Nanobody substitutions against an Enterococcus transferase

This site on a transferase from Enterococcus poses a mixed chemical problem. Its strands, loops and helices present hydrophobic side chains alongside hydroxyls, amides, charges and exposed backbone. A binder, here a nanobody, must fit that surface while repaying the cost of stripping water from any polar groups it covers.

Target sequence: MGSSERIKIGNNVFIGMKSRILKGVHIGNNVVIGANSLVNKDVSDDCVVAGNLAKVIMSLDEYYKKINNMKNP

Starting nanobody sequence: QWQLVESGGGLVQAGGSLRLSCTASGFTVAYQDMGWYRQTAGNEREWVALIIPFGKIVYADSVKGRFTISRDNAKNTVYLQMNSLKPEDTAVYYCTAIELGADGELKQYWGQGTPVTVSS

Co-folded model of the target and the binder:
């Protein structure tokens, strides 16, 4: 039986509203999870995931750039 | 449904201070990028301050050193402490929340605004 049935979450993880992380999934450090996402696979450091089922959609640096663009209309 | 309600605006003399509050309902501020924009008559909204993932805080150059954004997760509230106010800070101040959706798109939510007038 897998000893990794628990969810393991690293440092600095931002979990969007109504998102779910399945048993046995490990989330790395510095991860943003979009709203209404279902995370069924491990997530590496420094990235942004979203979707049901969740996939990496951008790096954390790209996310910061996207936010910066919203600051400047 | 998400709501943001700003308060704390008013009339203040130049050099004075105000603290704006933004209380959220329908979501938890700790889980969202939160911030403040402001708008003067006839102009587009301009960014003032944002709290983004992992406690990173960014300010517009025009307010650095004078304004401080903070959040009180227990009260589900974000604050903007505005010190050393200048007449040019006169604007309607809007609280905002940014949500990353499941489709990977960013959606920005706004409060109703709280007017701030700084007299010379």
């Amino acid at each position: 039986m897998g000893s990794s049935e628990r969810i393991k979450i690293g440092n600095n993880v931002f979990i969007g509203m109504k998102s779910r992380i399945l048993k046995g999934v490990h989330i790395g450090n510095n991860v943003v999870i979009g709203a209404n996402s279902l995370v069924n696979k491990d997530v590496s450091d420094d990235c942004v995931v979203a979707g049901n089922l969740a996939k990496v959609i951008m790096s954390l640096d790209e996310y910061y750039k996207k936010i910066n663009n919203m600051k400047n209309p | 449904q998400w709501q943001l309600v700003e308060s704390g605006g008013g009339l203040v003399q130049a050099g004075g201070s105000l603290r704006l509050s933004c209380t959220a309902s329908g979501f938890t501020v700790a889980y969202q990028d939160m911030g403040w924009y402001r708008q003067t008559a006839g102009n587009e909204r301009e960014w003032v301050a944002l709290i983004i993932p992992f406690g990173k805080i960014v300010y517009a150059d025009s307010v650095k050193g004078r304004f401080t954004i903070s959040r009180d997760n227990a009260k589900n509230t974000v604050y903007l402490q505005m010190n050393s106010l200048k007449p040019e800070d006169t604007a309607v101040y809007y609280c905002t929340a940014i949500e990353l959706g499941a489709d990977g798109e960013l959606k920005q939510y706004w409060g109703q605004g709280t007017p701030v007038t700084v007299s010379s």

All structures and binding outcomes here are computational estimates, and none has been measured. Numbering runs sequentially along each chain and follows no antibody scheme. Each step alters the running best, initially the starting nanobody, and substituted residues always belong to the binder, whose binding loops are CDR1, CDR2 and CDR3.

Problem: In CDR2, Pro53 rests on target Val32 and Tyr63, and its backbone hydrogen-bonds to Tyr64. With p.Pro53Ile, would the modelled binder hold on more firmly?

Solution: No, about as firmly as before, so proline stays. Ile53 adds contact with target Phe14 but loses the hydrogen bond, possibly an even trade.

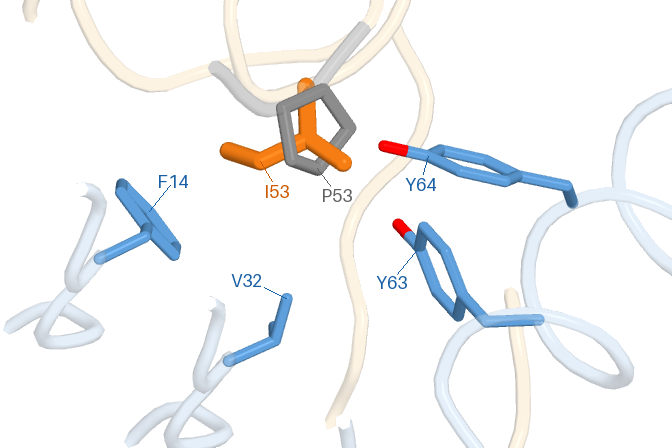
The p.Pro53Ile site, with the old side chain gray, the new one orange, and target Phe14, Val32, Tyr63 and Tyr64 blue. These views use one predicted model apiece and draw its polar contacts as dashes; some don't hold up in repeat predictions, and the text doesn't count them.

Problem: Phe27 in CDR1 grazes target Met17. Phe54 in CDR2 covers target Asn12, Val13, Asn30, Val31, Val32 and Leu60. Ala102 in CDR3 touches target Asn36 and hydrogen-bonds, backbone to backbone, with Ala35 and Gly51. Does p.Phe27Ile/p.Phe54Asn/p.Ala102Asn strengthen predicted binding?

Solution: No, it roughly matches the running best, which stands. Ile27 settles on target Met17, Asn54 hydrogen-bonds to target Asn12 and Tyr64, and Asn102 loses the backbone bonds. Binder Tyr31 gains a backbone bond to target Ile15, so gains may offset losses.

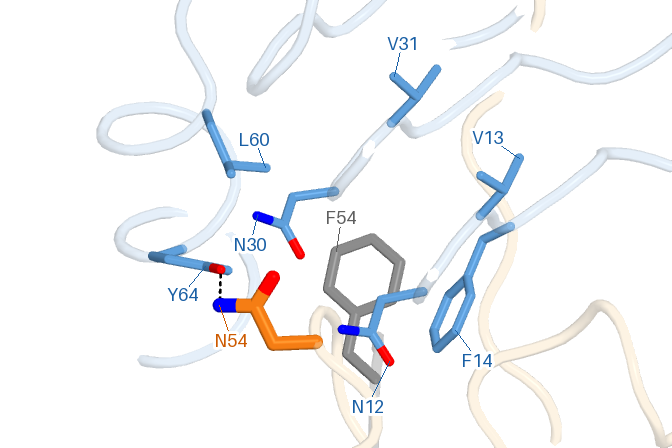
The p.Phe54Asn site with target Asn12, Asn30 and Tyr64.

Problem: Phe54 lies on the target patch around Val13, Val31 and Leu60. Is the variant with p.Phe54Asn alone predicted to bind less or more avidly?

Solution: Less avidly, and phenylalanine stays. No reliable bound arrangement emerges, but a small amide probably replaces a hydrophobic ring poorly. The companion substitutions in the previous step may have compensated.

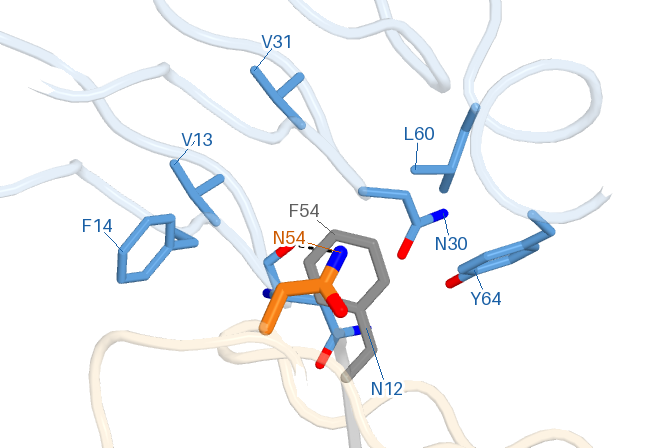
The p.Phe54Asn site with target Val13, Val31 and Leu60.

Problem: While Phe54 covers that patch, Leu100 in CDR3 touches target Gly34 and Ile57 and shares a backbone hydrogen bond with Ala35. Gly104 skims target Ala50 and Ile57. How does p.Phe54Leu/p.Leu100Tyr/p.Gly104Ser compare with the running best in predicted affinity?

Solution: It falls far short and is dropped. The binder cannot be placed with confidence. Reshaping hydrophobic contacts in both loops may spoil the fit, but this step isolates no single cause.

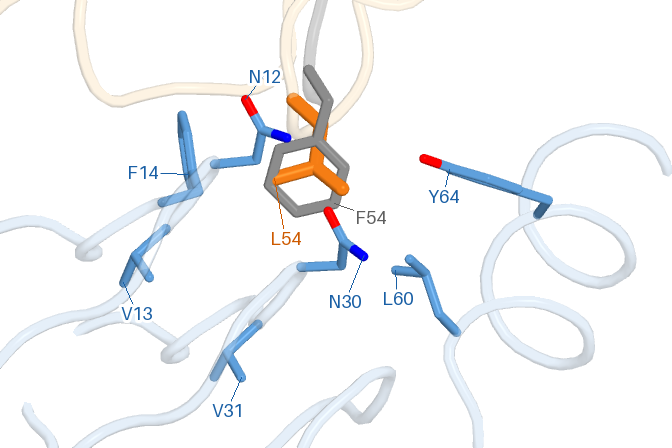
The p.Phe54Leu site with target Val13, Phe14 and Leu60.

Problem: Asp33 in CDR1 hydrogen-bonds to target Tyr63, while Gly101 and Gly104 in CDR3 brush the target around Ala50. Would p.Asp33Lys/p.Gly101Ser/p.Gly104Glu give a firmer predicted hold?

Solution: No, a far weaker one, so none is kept. Without a trustworthy structure, the effects of altered charge and lost glycine flexibility remain guesses.

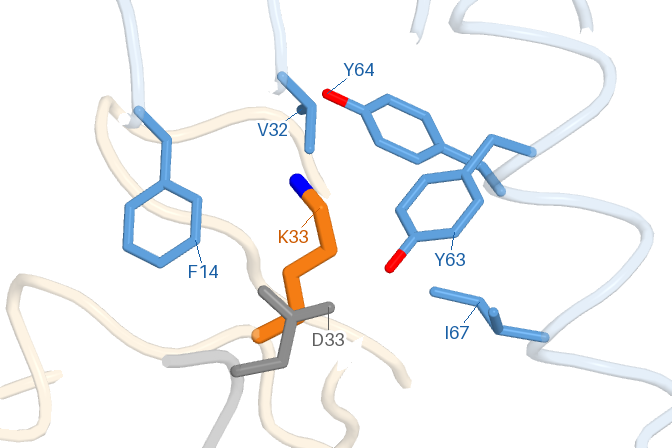
The p.Asp33Lys site with target Phe14, Tyr63 and Ile67.

Problem: Gln32 in CDR1 only just reaches target Phe14 and Met17. Does p.Gln32Phe bring about stronger predicted binding?

Solution: Yes, and this variant becomes the running best. Phe32 lies against target Met17, as binder Tyr31 now does, and binder Pro53 reaches target Phe14. Aromatic rings pair well with methionine's polarizable sulfur, which plausibly outweighs binder Ile98 losing touch with target Ile67.

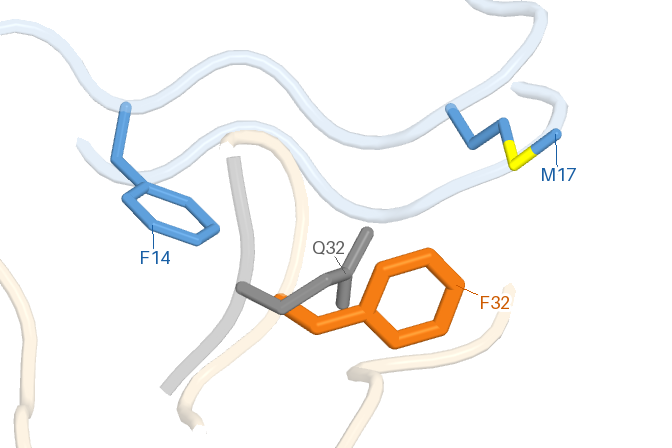
The p.Gln32Phe site with target Phe14 and Met17.

Problem: Lys56 in CDR2 leans on target Tyr64. Is the p.Lys56Arg variant expected to bind less or more avidly?

Solution: About equally avidly, so lysine stays. Arginine meets the same ring, and one long, positive side chain apparently serves as well as the other.

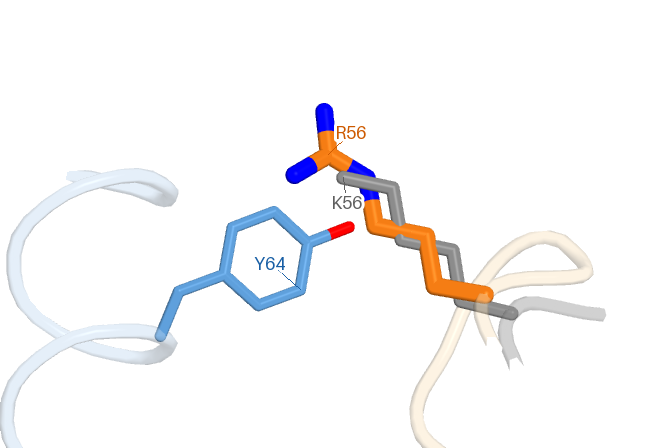
The p.Lys56Arg site with target Tyr64.

Problem: Ala30 in CDR1 grazes target Phe14, Pro53 meets target Phe14, Val32, Tyr63 and Tyr64, and Phe54 covers the valine-rich patch. How does p.Ala30Tyr/p.Pro53Val/p.Phe54Thr compare in computed affinity?

Solution: It falls short and is set aside. Tyr30 gains contact with target Phe14, but Val53 leaves target Tyr63, and Thr54 exchanges the patch for a hydrogen bond to target Tyr64. Binder Phe27 and Phe32 also leave target Met17. The combined loss of nonpolar contact is the likely cost.

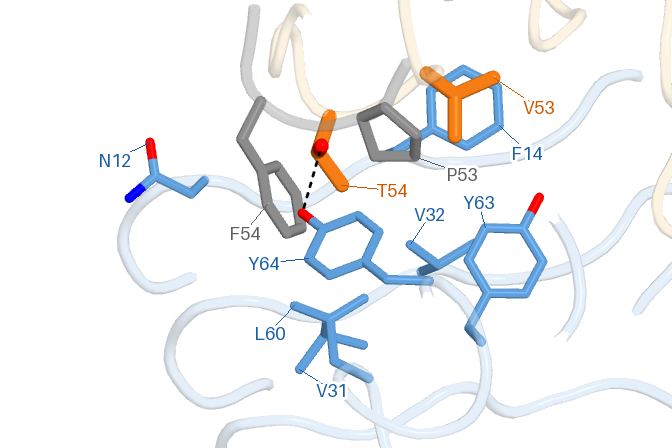
The p.Pro53Val/p.Phe54Thr sites with target Phe14, Val32, Tyr63 and Tyr64.

Problem: Asp33 hydrogen-bonds to target Tyr63, on a helix. With p.Asp33Met, would the modelled binder hold on more firmly?

Solution: Yes, more firmly, and Met33 joins Phe32 in the running best. It gives up the hydrogen bond and rests on target Ile67, while binder Tyr37 loses its bond to the backbone of target Met70. A flexible hydrophobic chain probably suits this spot better than a carboxylate, which is costly to remove from water.

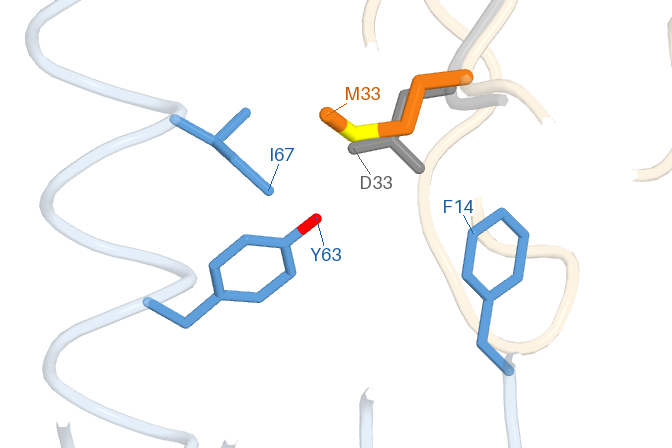
The p.Asp33Met site with target Phe14, Tyr63 and Ile67.

Problem: Ile52 in CDR2 touches target Tyr64 and Ile67. In CDR3, Gly101 skims target Ala35 and Ala50, and Leu106 lies along target Lys66, Ile67 and Met70. Does p.Ile52Thr/p.Gly101Phe/p.Leu106Ile strengthen predicted binding?

Solution: No, it weakens greatly, and the running best stands. No dependable complex is obtained. Crowding by Phe101 or poorer helix contact from Thr52 or Ile106 could each contribute.

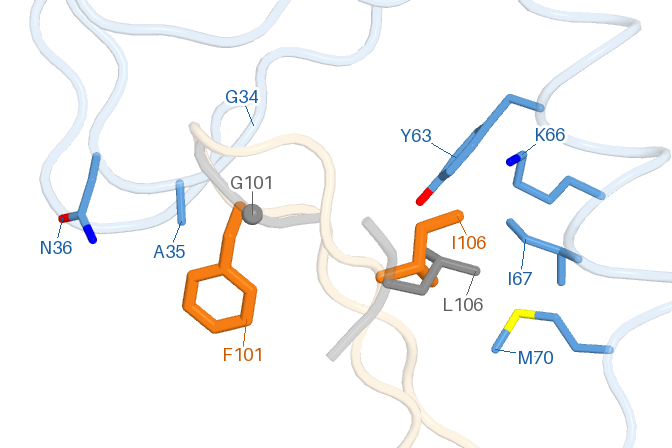
The p.Gly101Phe/p.Leu106Ile sites with target Ala35, Lys66, Ile67 and Met70.

Problem: Lys56 now only brushes target Tyr64. In this setting, is the p.Lys56Arg variant predicted to bind less or more avidly?

Solution: About equally avidly, and lysine remains. Arg56 lies against target Tyr64 and hydrogen-bonds to it, but CDR3 loses contacts at target Ala35, Asn36 and Ile57, perhaps cancelling the gain.

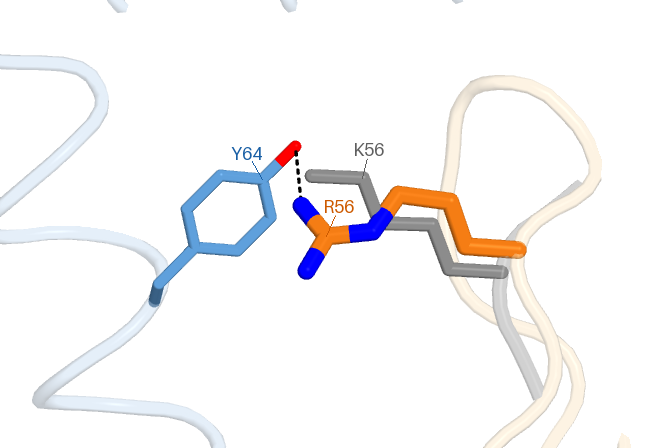
The p.Lys56Arg site beside target Tyr64.

Problem: Leu100 sits among target Gly34, Ile57 and Tyr63, its backbone bonded to Ala35. How does p.Leu100Tyr compare in predicted affinity?

Solution: It falls far short, so leucine stays. Tyr100 keeps the backbone bond and the contact with target Tyr63, but trades Gly34 and Ile57 for Met58. The larger, polar-tipped ring seems unable to use the space that leucine fills.

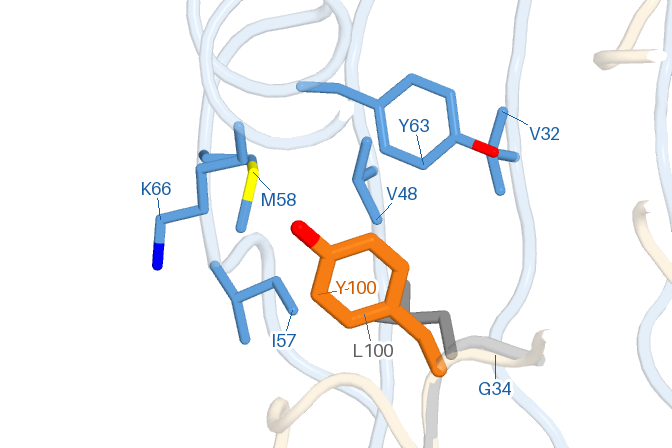
The p.Leu100Tyr site with target Gly34, Ile57, Met58 and Tyr63.

Problem: Glu105 in CDR3 forms a salt bridge with target Lys66. Would p.Glu105Asp give a firmer modelled hold?

Solution: No, about the same, and glutamate stays. The shorter aspartate scarcely reaches target Lys66, and CDR3 loses contacts at target Ala35, Asn36 and Ile57. The bridge may be worth little, though the contacts do not explain why the other losses are tolerated.

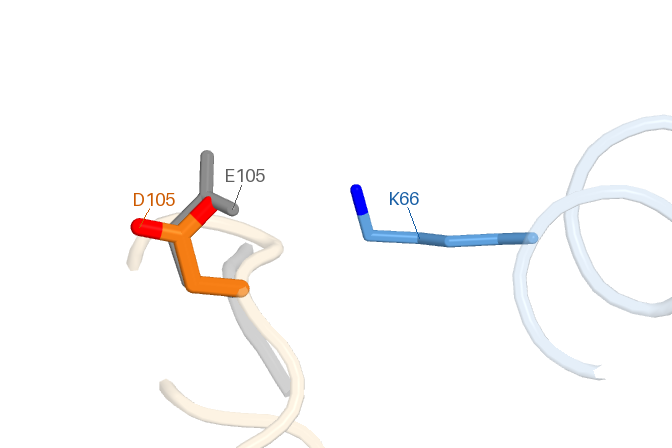
The p.Glu105Asp site with target Lys66.

Problem: Phe27 rests on target Met17, Phe54 on the valine-rich patch, and Val58 in CDR2 on target Lys71. Does p.Phe27Ile/p.Phe54Leu/p.Val58Tyr bring about stronger predicted binding?

Solution: No, it weakens sharply, and none is kept. Ile27 has no lasting contact, Leu54 retains only target Val13, and Tyr58 merely grazes target Tyr64 and Lys71. Packing thins at every substituted position, so the cost may be shared.

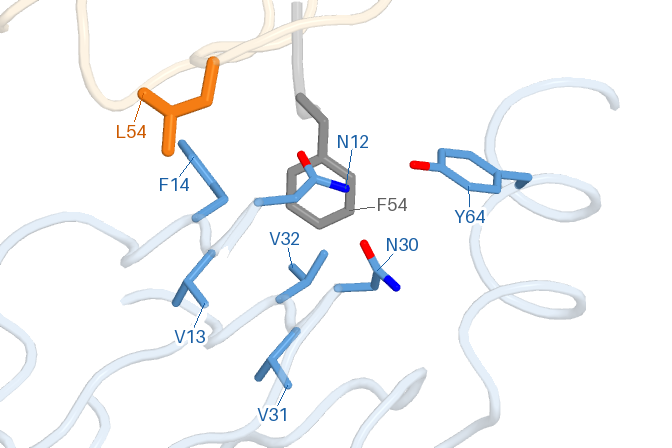
The p.Phe54Leu site with target Val13, Val31 and Val32.

Problem: Ile52 lies against target Tyr64 and Ile67. Is the p.Ile52Val variant expected to bind less or more avidly?

Solution: About equally avidly, so isoleucine remains. Valine keeps the same partners, suggesting that isoleucine's extra carbon contributes little.

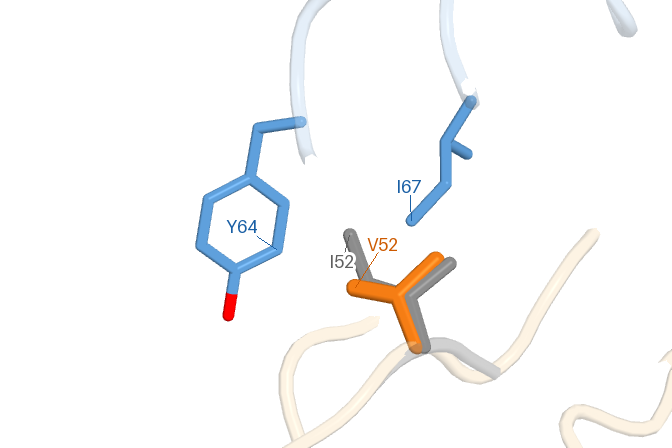
The p.Ile52Val site with target Tyr64 and Ile67.

Problem: Phe32 rests against target Met17. How does p.Phe32Arg compare with the running best in computed affinity?

Solution: It falls far short, and phenylalanine stays. Arg32 hardly reaches target Phe14 and Met17, much like the earlier glutamine. This nonpolar surface appears to prefer a ring to a polar or charged group.

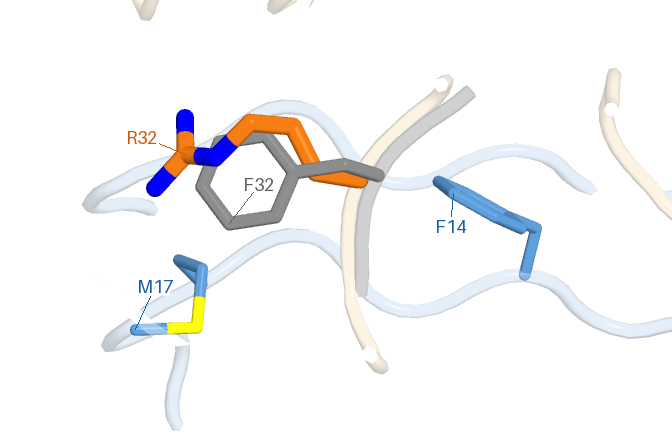
The p.Phe32Arg site with target Phe14 and Met17.

Problem: Met33 touches target Ile67. With p.Met33Asn, would the modelled binder hold on more firmly?

Solution: No, less firmly, so methionine stays. Asn33 hydrogen-bonds to target Tyr63, as aspartate does, and leaves Ile67. Because asparagine is neutral, methionine's advantage probably involves hydrophobic contact and not merely the absence of charge.

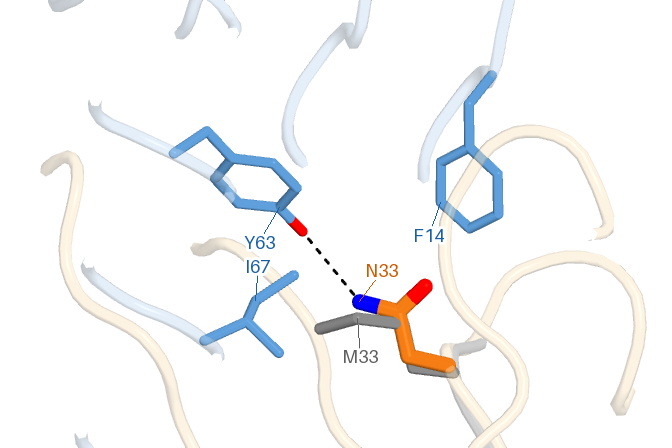
The p.Met33Asn site with target Phe14, Tyr63 and Ile67.

Problem: In CDR1, Tyr31 meets target Met17 and Met33 meets target Ile67, while Asp103 in CDR3 has no consistent target partner. Does p.Tyr31His/p.Met33Asp/p.Asp103Ser strengthen predicted binding?

Solution: No, it weakens, and the running best stands. His31 hydrogen-bonds to the backbone of target Ile15, Asp33 bonds to target Tyr63, and Ser103 stays unengaged. Exchanging packing for hydrogen bonds again looks unfavorable, although position 33 may not be solely responsible.

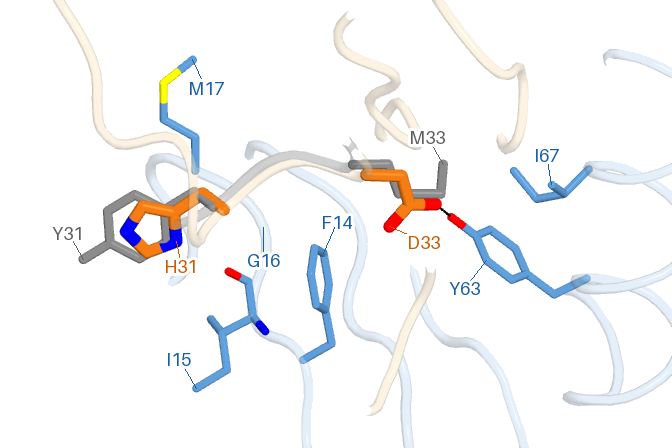
The p.Tyr31His/p.Met33Asp sites with target Ile15, Met17, Tyr63 and Ile67.

Problem: Ala30 grazes target Phe14, and Gly101 skims target Ala35 and Ala50. Pro53 rests on target Phe14, Val32 and Tyr63, its backbone bonded to Tyr64. Is the p.Ala30Leu/p.Pro53Ile/p.Gly101Ser variant predicted to bind less or more avidly?

Solution: More avidly, and all three are kept. Leu30 and Ser101 still touch only lightly, while Ile53 loses the hydrogen bond but extends its packing to target Tyr64 and Ile67. That wider coverage may help, but p.Pro53Ile alone makes little difference in the starting design, so no single substitution earns the credit.

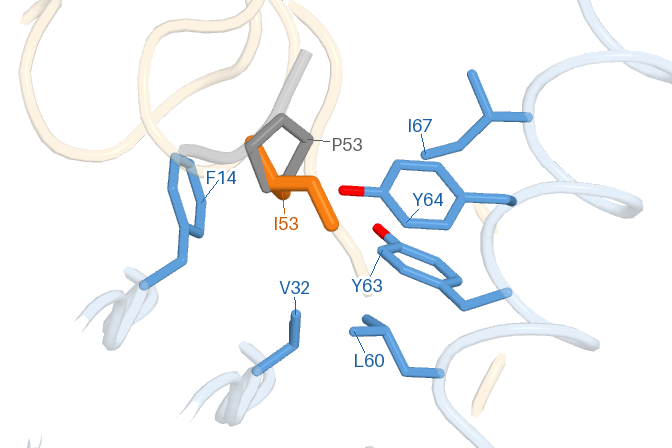
The p.Pro53Ile site with target Phe14, Val32, Tyr63, Tyr64 and Ile67.

The best design in this ranked series carries p.Ala30Leu/p.Gln32Phe/p.Asp33Met/p.Pro53Ile/p.Gly101Ser. It is predicted to bind far better than the start, with a confidently modelled interface.

Final nanobody sequence: QWQLVESGGGLVQAGGSLRLSCTASGFTVLYFMMGWYRQTAGNEREWVALIIIFGKIVYADSVKGRFTISRDNAKNTVYLQMNSLKPEDTAVYYCTAIELSADGELKQYWGQGTPVTVSS

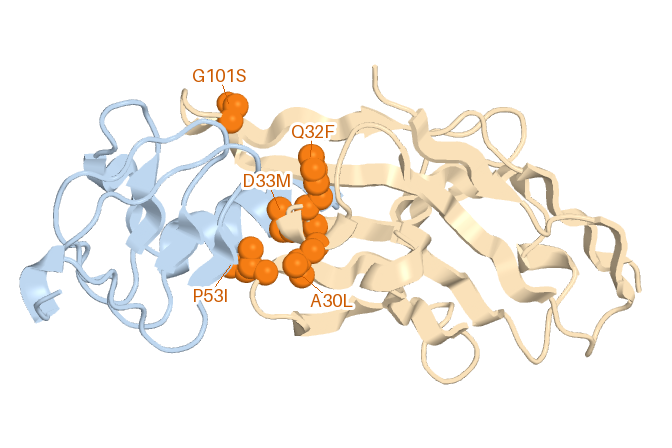
The whole final complex, with the target pale blue, the binder pale orange, and side chains that differ from the start as orange spheres.

For this target, the predictions favor well-fitted hydrophobic side chains. The clearest preferences are binder Phe54 on the patch around target Val13, Val31 and Leu60; binder Phe32, accompanied by Phe27 and Tyr31, on target Met17; binder Met33 on target Ile67; and binder Leu100 against target Gly34 and Ile57. Aliphatic side chains at binder positions 52, 53, 98 and 106 cover the helical surface, while the backbones of binder Leu100 and Ala102 hydrogen-bond to target Ala35.

The predictions tolerate conservative substitutions at binder positions 52, 56 and 105. They generally disfavor smaller residues at 54, and they disfavor polar or charged residues at 32 and 33 and tyrosine at 100. Above all, they argue against giving up a good hydrophobic contact at this site simply to gain a hydrogen bond.